Biochemist: The target is a thioesterase from Flavobacteriales.

Target sequence: MKKFEKTFFASWTDLDPNWHVANHNYIKYAADTRVSFFSVIMLDKDKFEDLQIGPVLFYEHMHYYREILMGVEFNVNIEIDGYSEDGKFFSMFQNFYDNQGNHLAHLDLAFGIIDRRTRKLTSMPDTSFEILKKAPKSKTFKILRKEDMRKHGKFPEKNNRQ

Starting minibinder: MYRVTEKLILVMSETEVKATVILKDGDDRAEYEIRLTKDSKGEWMEPEIKLVSSSSLTPEDKKNIARQLKGITDRVMKKYG

Co-folded model of the target and the binder:
């Protein structure tokens, strides 16, 4: 697989008061593209249900470069930025482009696969993981370690300020 | 009238592109899968087009959809040819 991208058309229901795509809808388009990607790697909704596993996001870090106007055709891609050897942790870039090749946004994200029964991370099924390894890779691709999943330095803290 | 609302493009290799196209007309929906392959000389073969699922499609809907799918396949073959 040399390239993976999904094309969208901005509709009026996706716009903010300034007639541009609202920021939360960038996440929606990116998530939609990932759902299509999981289906292509043989890990669709039915497979998640059969295996009692599911994806869990650790972070999403979005950069906005250009606004998306009503009626503009744009695409969202997927590039694998890393995975762990055991197939438990993954990072991706998703880039938004218009028809002219202008860079509209960049999403840096990480996720893992959770076992719904144990509530612990588990490995992606081997068949899906082997397909994912053949997906397009970023220029910064690397084999991930657990500490790479917290690269933004954010950790949960108990709220003691009540 | 049905119009394209989503298009998924997978460039599998130098010789193979897959596409999924979703068209909508109000609440009505049609989904097609397209496979484009090159022969041993590097020339595009006839596109393989499959209807995956749809609402009710009239003969006029099918003609309109076929025209839009031809436009998509032509553009993909030009871009990746």
């Amino acid at each position: 697989m040399k390239k993976f991208e999904k094309t969208f058309f901005a509709s009026w229901t996706d716009l903010d008061p300034n007639w541009h795509v609202a920021n939360h809808n960038y996440i929606k388009y990116a998530a939609d593209t990932r759902v299509s990607f999981f289906s292509v790697i043989m890990l669709d909704k039915d497979k998640f249900e059969d295996l009692q596993i599911g994806p869990v996001l650790f972070y999403e870090h979005m950069h906005y470069y250009r606004e998306i106007l009503m009626g503009v055709e744009f695409n969202v891609n997927i590039e694998i930025d890393g995975y762990s050897e055991d197939g438990k942790f993954f990072s991706m870039f998703q880039n938004f482009y218009d028809n002219q090749g202008n860079h509209l946004a960049h999403l840096d994200l990480a996720f893992g696969i959770i076992d719904r029964r144990t509530r612990k991370l588990t490995s992606m099924p081997d068949t899906s993981f082997e397909i994912l390894k053949k997906a397009p890779k970023s220029k910064t691709f690397k084999i991930l370690r657990k500490e790479d999943m917290r690269k933004h330095g954010k950790f949960p803290e108990k709220n003691n300020r009540q | 009238m049905y119009r394209v609302t989503e298009k998924l493009i997978l460039v599998m290799s130098e010789t193979e592109v897959k596409a999924t196209v979703i068209l909508k007309d109000g609440d009505d929906r049609a989904e097609y899968e397209i496979r484009l392959t090159k022969d041993s000389k590097g020339e595009w073969m006839e596109p393989e087009i499959k209807l995956v699922s749809s609402s009710s499609l009239t003969p006029e809907d099918k003609k309109n959809i076929a025209r839009q799918l031809k436009g998509i396949t032509d553009r993909v073959m030009k871009k990746y040819g």

Structural biologist: All structures and binding effects here are computed rather than measured, and may be mistaken.

Biochemist: The first variant swaps L to F at position 8 and Y to D at position 80. What do the original residues touch?

Structural biologist: L8, on the binder's first strand, rests against target F4, K6 and S36, while Y80, on its helix, hydrogen-bonds to target K3. The pair is predicted to be severely damaging. No reliable bound arrangement emerges, and either swap could be responsible.

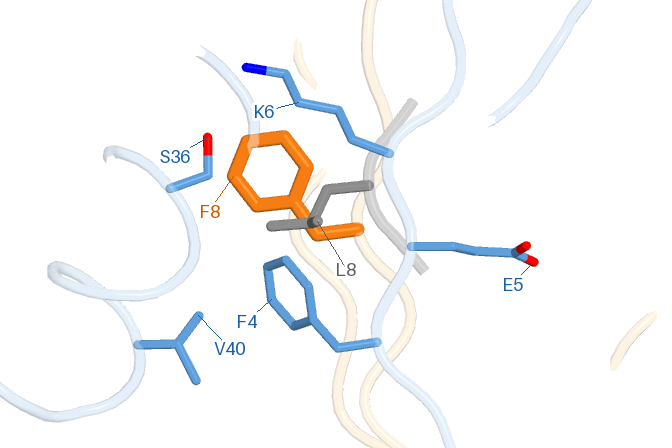
L to F at position 8 beside target F4, K6, S36 and V40, with the old side chain gray, the new one orange and target residues blue. Dashes in these pictures mark polar contacts in a single prediction; some don't hold up in repeat predictions, and the text doesn't count them.

Biochemist: What about I to T at position 9 with M to E at position 12?

Structural biologist: These strand residues form backbone hydrogen bonds with target E5 and M1, respectively. The predicted effect is positive, making this variant the incumbent. Both bonds persist, while binder K7 loses a salt bridge to target E73. More polar side chains may suit these positions, but the contacts don't explain the gain.

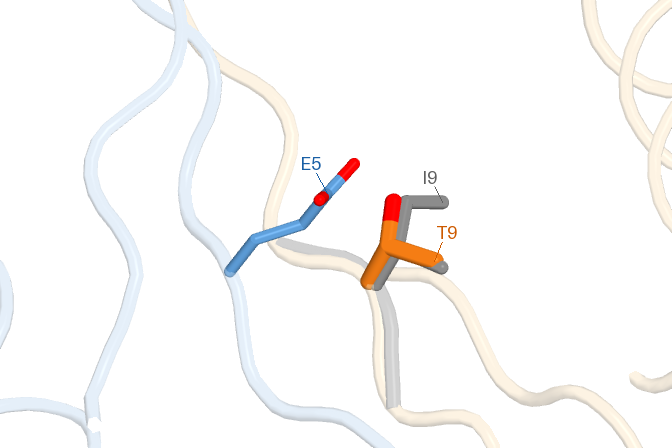
I to T at position 9, with target E5.

Biochemist: And L to R at position 8, alone?

Structural biologist: Replacing the leucine that lies against target F4, K6 and S36 is predicted to impair binding greatly. The binder has no convincing placement, probably because a positive charge fits poorly between an aromatic ring and a lysine.

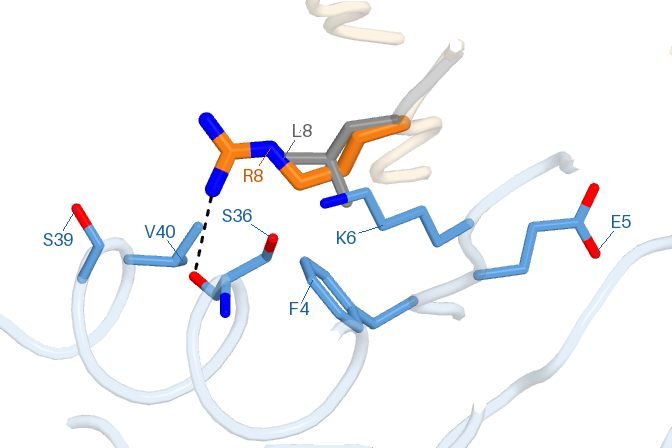
L to R at position 8, with target F4, K6 and S36 among its neighbors.

Biochemist: Take V to K at position 11 and S to N at position 13.

Structural biologist: V11 pairs its backbone with target K2 and K3 and nestles against both; S13 only grazes K2. The predicted effect is strongly negative, with the docking left uncertain. Those lysines might repel another, though the asparagine could contribute too.

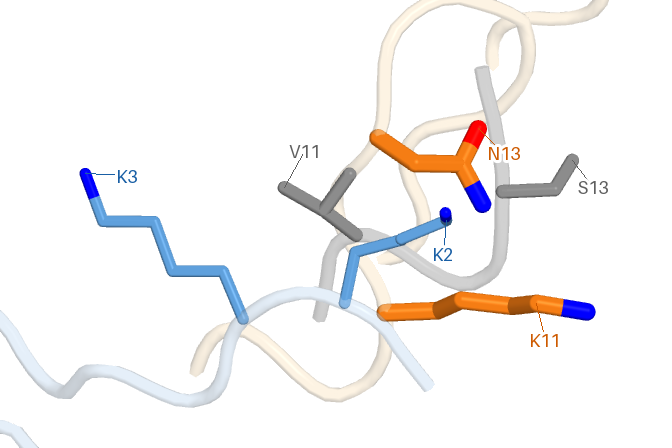
V to K at position 11 and S to N at position 13, overlaid on the earlier design's pose near target K2 and K3.

Biochemist: How about L to T at position 8 with S to G at position 13?

Structural biologist: The leucine meets target F4, K6 and S36, and the serine skims K2. This combination is predicted to be highly damaging and yields no dependable complex. Threonine offers less hydrophobic surface and glycine may loosen the strand, but their effects can't be separated.

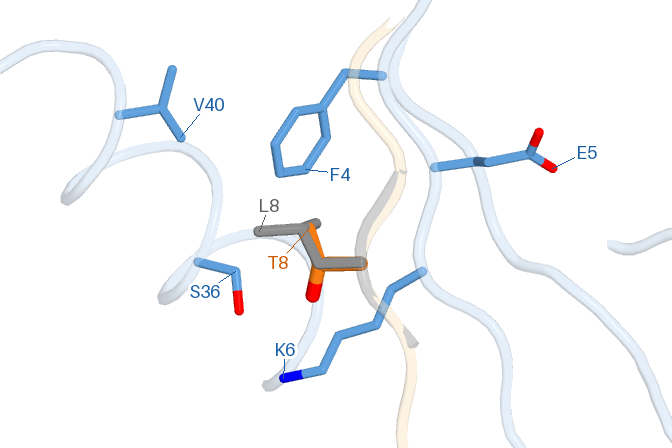
L to T at position 8, near target F4, K6 and S36.

Biochemist: What happens with V to P at position 4 and K to L at position 7?

Structural biologist: V4 touches target F9, and K7 lies against target T7, sharing backbone hydrogen bonding with it. Together the swaps are predicted to improve binding, and both carry forward. The new residues keep those contacts. On the binder's helix, R75 gains a salt bridge to target E73, K79 leaves the like-charged target K3 to pair with E5, and Y80 hydrogen-bonds to E5 too. Binder E12 loses its backbone bond to target M1. The helix's better charge matching may explain the gain, though neither swap can be credited alone.

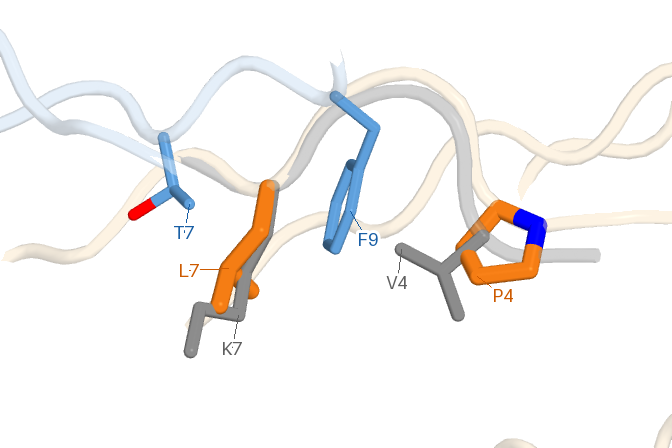
K to L at position 7 and V to P at position 4, with target T7 and F9.

Biochemist: Then K to Q at position 79?

Structural biologist: That lysine forms the salt bridge to target E5. The predicted effect is negative. Neutral glutamine scarcely reaches E5, and although binder Y80 now leans on target K3, the charge pair seems to matter more.

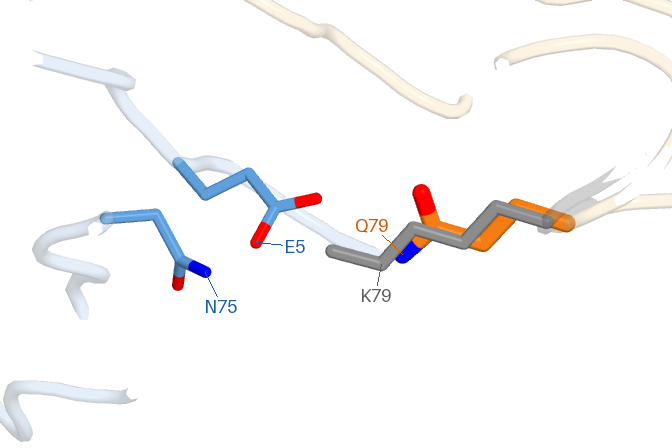
K to Q at position 79, with target E5 and N75.

Biochemist: What does L to M at position 8 do?

Structural biologist: The incumbent's leucine still contacts target F4, K6 and S36. This swap is predicted to impair binding. Methionine keeps F4 and trades K6 and S36 for V40, while binder L10 picks up target M1. Hydrophobicity alone seems insufficient; leucine's branched shape may fit better.

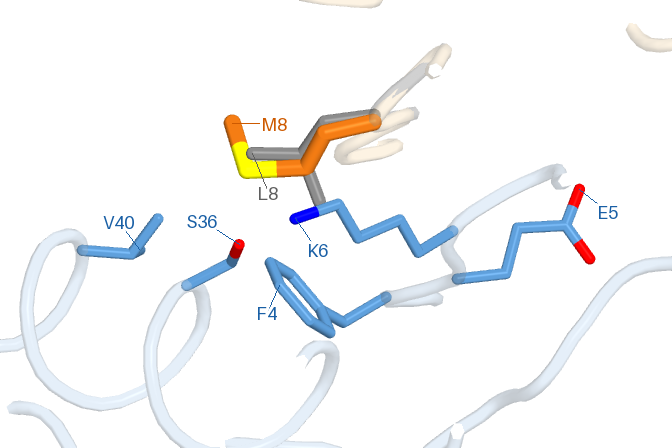
L to M at position 8, among target F4, K6, S36 and V40.

Biochemist: And L to I at position 10?

Structural biologist: L10 sits against target F4 and V40. The swap is predicted to be advantageous and joins the incumbent. Isoleucine holds both contacts and adds target M1; binder Y80 settles against target K3, while binder L8 slips off K6. Branching near the backbone favors strands and may help fill this hydrophobic patch.

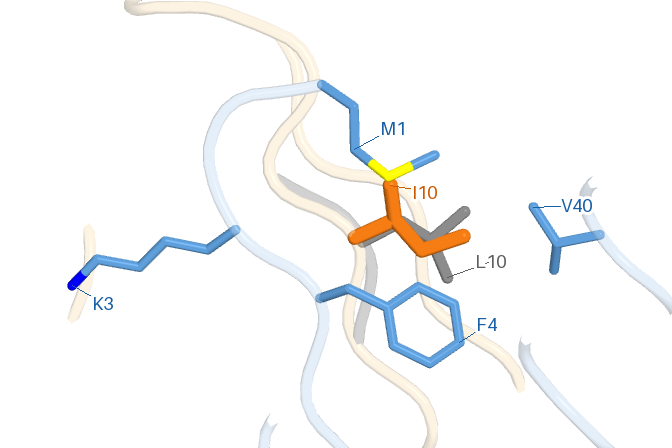
L to I at position 10, with target M1, K3, F4 and V40.

Biochemist: What about V to L at position 21?

Structural biologist: This valine, on the binder's second strand, has no consistent target contact. Leucine is predicted to improve binding, so it stays. It just brushes target F9, while binder E14 gains a salt bridge to target K2 and binder L7 loses its side-chain contact with target T7. The benefit may be indirect, through a shift in the binder's sheet.

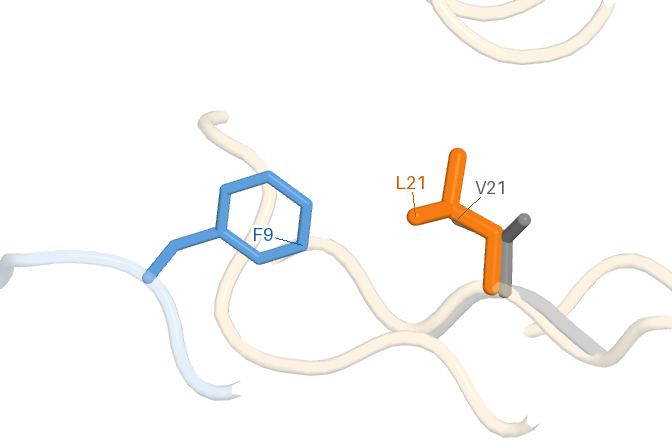
V to L at position 21, with target F9.

Biochemist: Consider E to A at position 6 with V to T at position 11.

Structural biologist: E6 lies along target K6 and forms a salt bridge with it, despite the nearby negative charge of target D32. V11 pairs with the backbone of target K2 and K3 and touches K3. The predicted effect is sharply negative, leaving no trustworthy binding mode. Removing the salt bridge is a plausible cause, but threonine may share the blame.

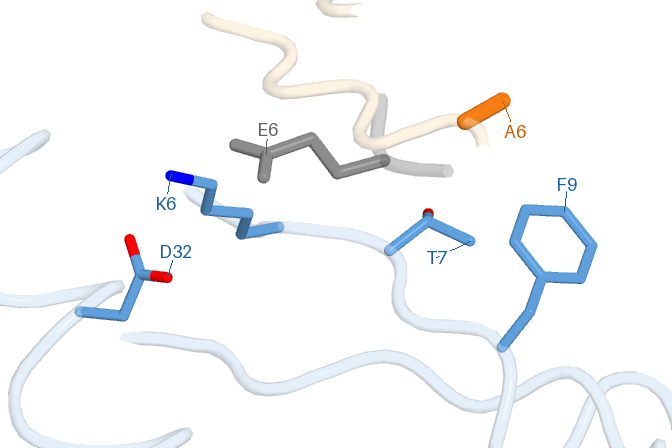
E to A at position 6, with target K6, T7, F9 and D32.

Biochemist: How do P to F at position 4 and T to H at position 9 fare?

Structural biologist: P4 rests on target F9, and T9 makes a backbone bond with target E5. They are predicted to impair binding severely. Phenylalanine still meets F9, and histidine even adds packing and a hydrogen bond with E5. However, binder T5 loses its backbone bond to target F9, and binder E14 its bridge to target K2. The added bulk may disturb the strand pairing.

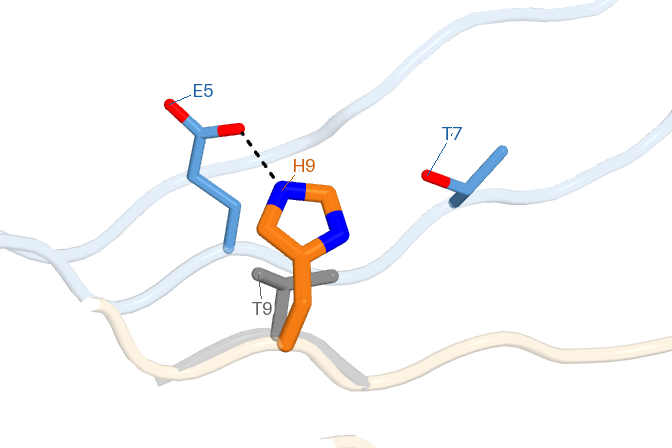
T to H at position 9, with target E5 and T7.

Biochemist: And L to W at position 8 with Y to H at position 80?

Structural biologist: L8 now contacts target F4 and S36; Y80 leans on target K3 and hydrogen-bonds to E5. This variant is predicted to be very damaging. Tryptophan additionally reaches target K6 and V40, and binder L7 regains target T7, but histidine hardly meets E5, and binder P4 and T5 both lose target F9. Tryptophan may pry the strand away, or the tyrosine may be missed.

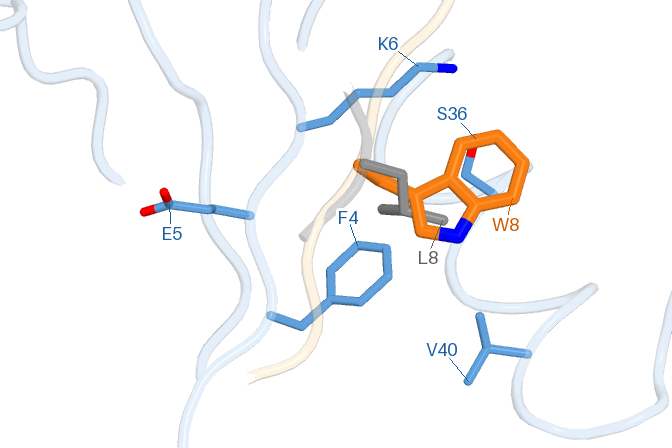
L to W at position 8, among target F4, K6, S36 and V40.

Biochemist: What about R to K at position 75?

Structural biologist: The arginine forms a salt bridge with target E73. Lysine is predicted to be tolerated, with essentially no change, and the incumbent stays. It makes only glancing contact with E73, and binder E14 loses its bridge to target K2, suggesting that neither pairing is essential.

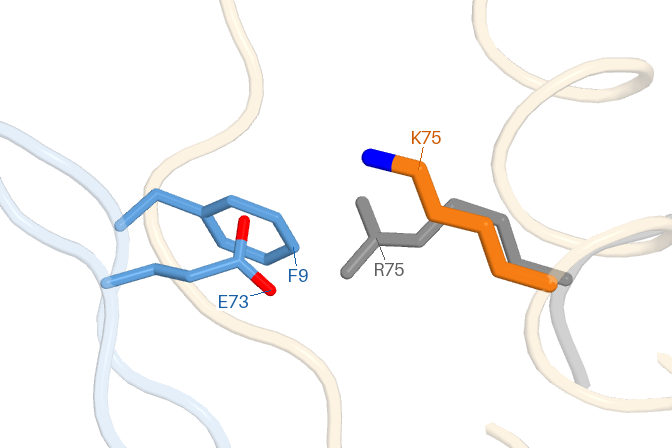
R to K at position 75, with target F9 and E73.

Biochemist: Take V to W at position 11.

Structural biologist: Valine touches target K3 and bonds to the backbone of K2 and K3. Here the predicted effect is negative. Tryptophan preserves all that and reaches target E5, but binder K79 ends up near target K3. The ring may crowd the helix's contacts, bringing like charges together.

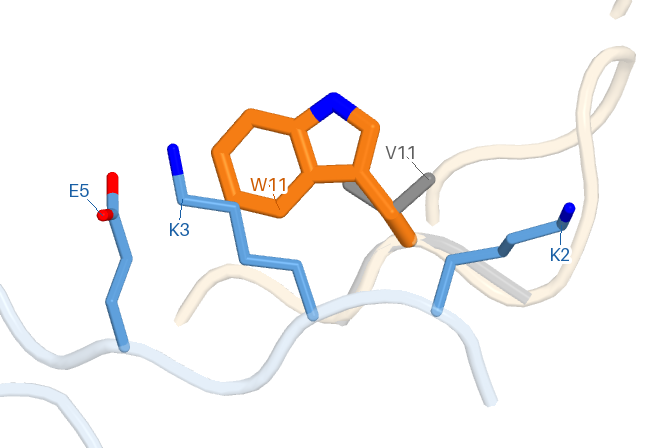
V to W at position 11, with target K2, K3 and E5.

Biochemist: And L to T at position 7?

Structural biologist: L7 pairs with target T7 through its backbone and now lies against target F9. The swap is predicted to impair binding heavily. Threonine keeps the backbone pairing, but it, P4 and T5 all lose target F9. A longer side chain, like leucine or the original lysine, probably helps seat this end of the strand.

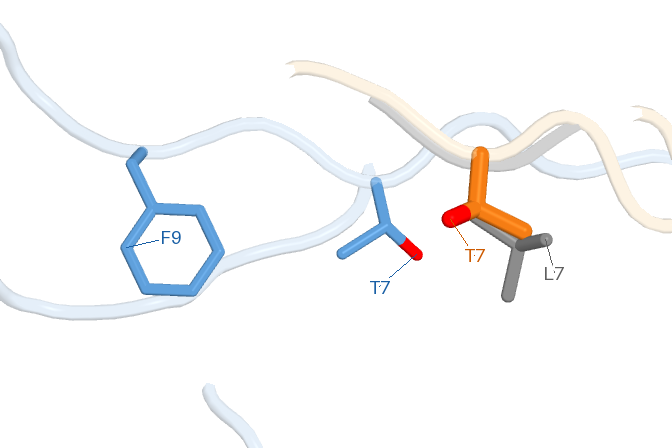
L to T at position 7, with target T7 and F9.

Biochemist: Which design comes out best overall?

Structural biologist: The incumbent, carrying P4, L7, T9, I10, E12 and L21. It is predicted to bind far better than the start, with a confidently modelled interface.

Final sequence: MYRPTELLTIVESETEVKATLILKDGDDRAEYEIRLTKDSKGEWMEPEIKLVSSSSLTPEDKKNIARQLKGITDRVMKKYG

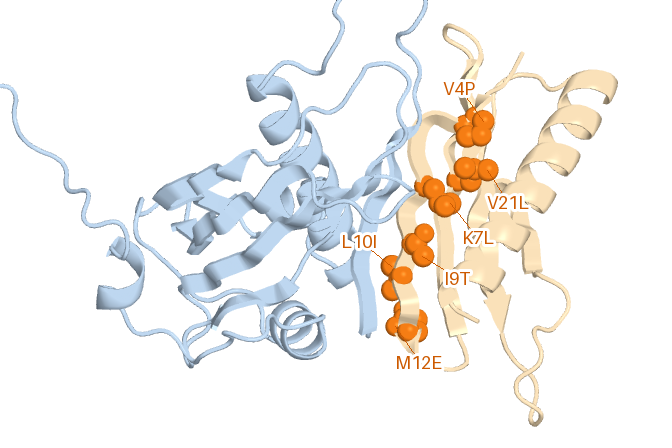
The final complex, with the target pale blue, the binder pale orange and side chains that differ from the start as orange spheres.

Biochemist: So what does this target want from a binder?

Structural biologist: The predictions favor a strand that extends the target's sheet, with binder positions 5, 7, 9 and 11 pairing along the backbone from target F9 to K2. Binder P4 and L7 cover target F9, while L8 and I10 fill the patch around target F4, S36 and V40. Leucine is preferred at 8, isoleucine at 10 and a compact valine at 11, with leucine at 21 behind the strand.

Around that core, they favor a positive charge at binder 79 for target E5. Binder E6, facing target K6, and Y80, meeting target K3 and E5, look worth keeping, though neither is swapped alone. Position 75 accepts arginine or lysine. Avoid charge at 8, a short polar residue at 7, and large rings along the strand, which add contacts in several variants without improving predicted binding.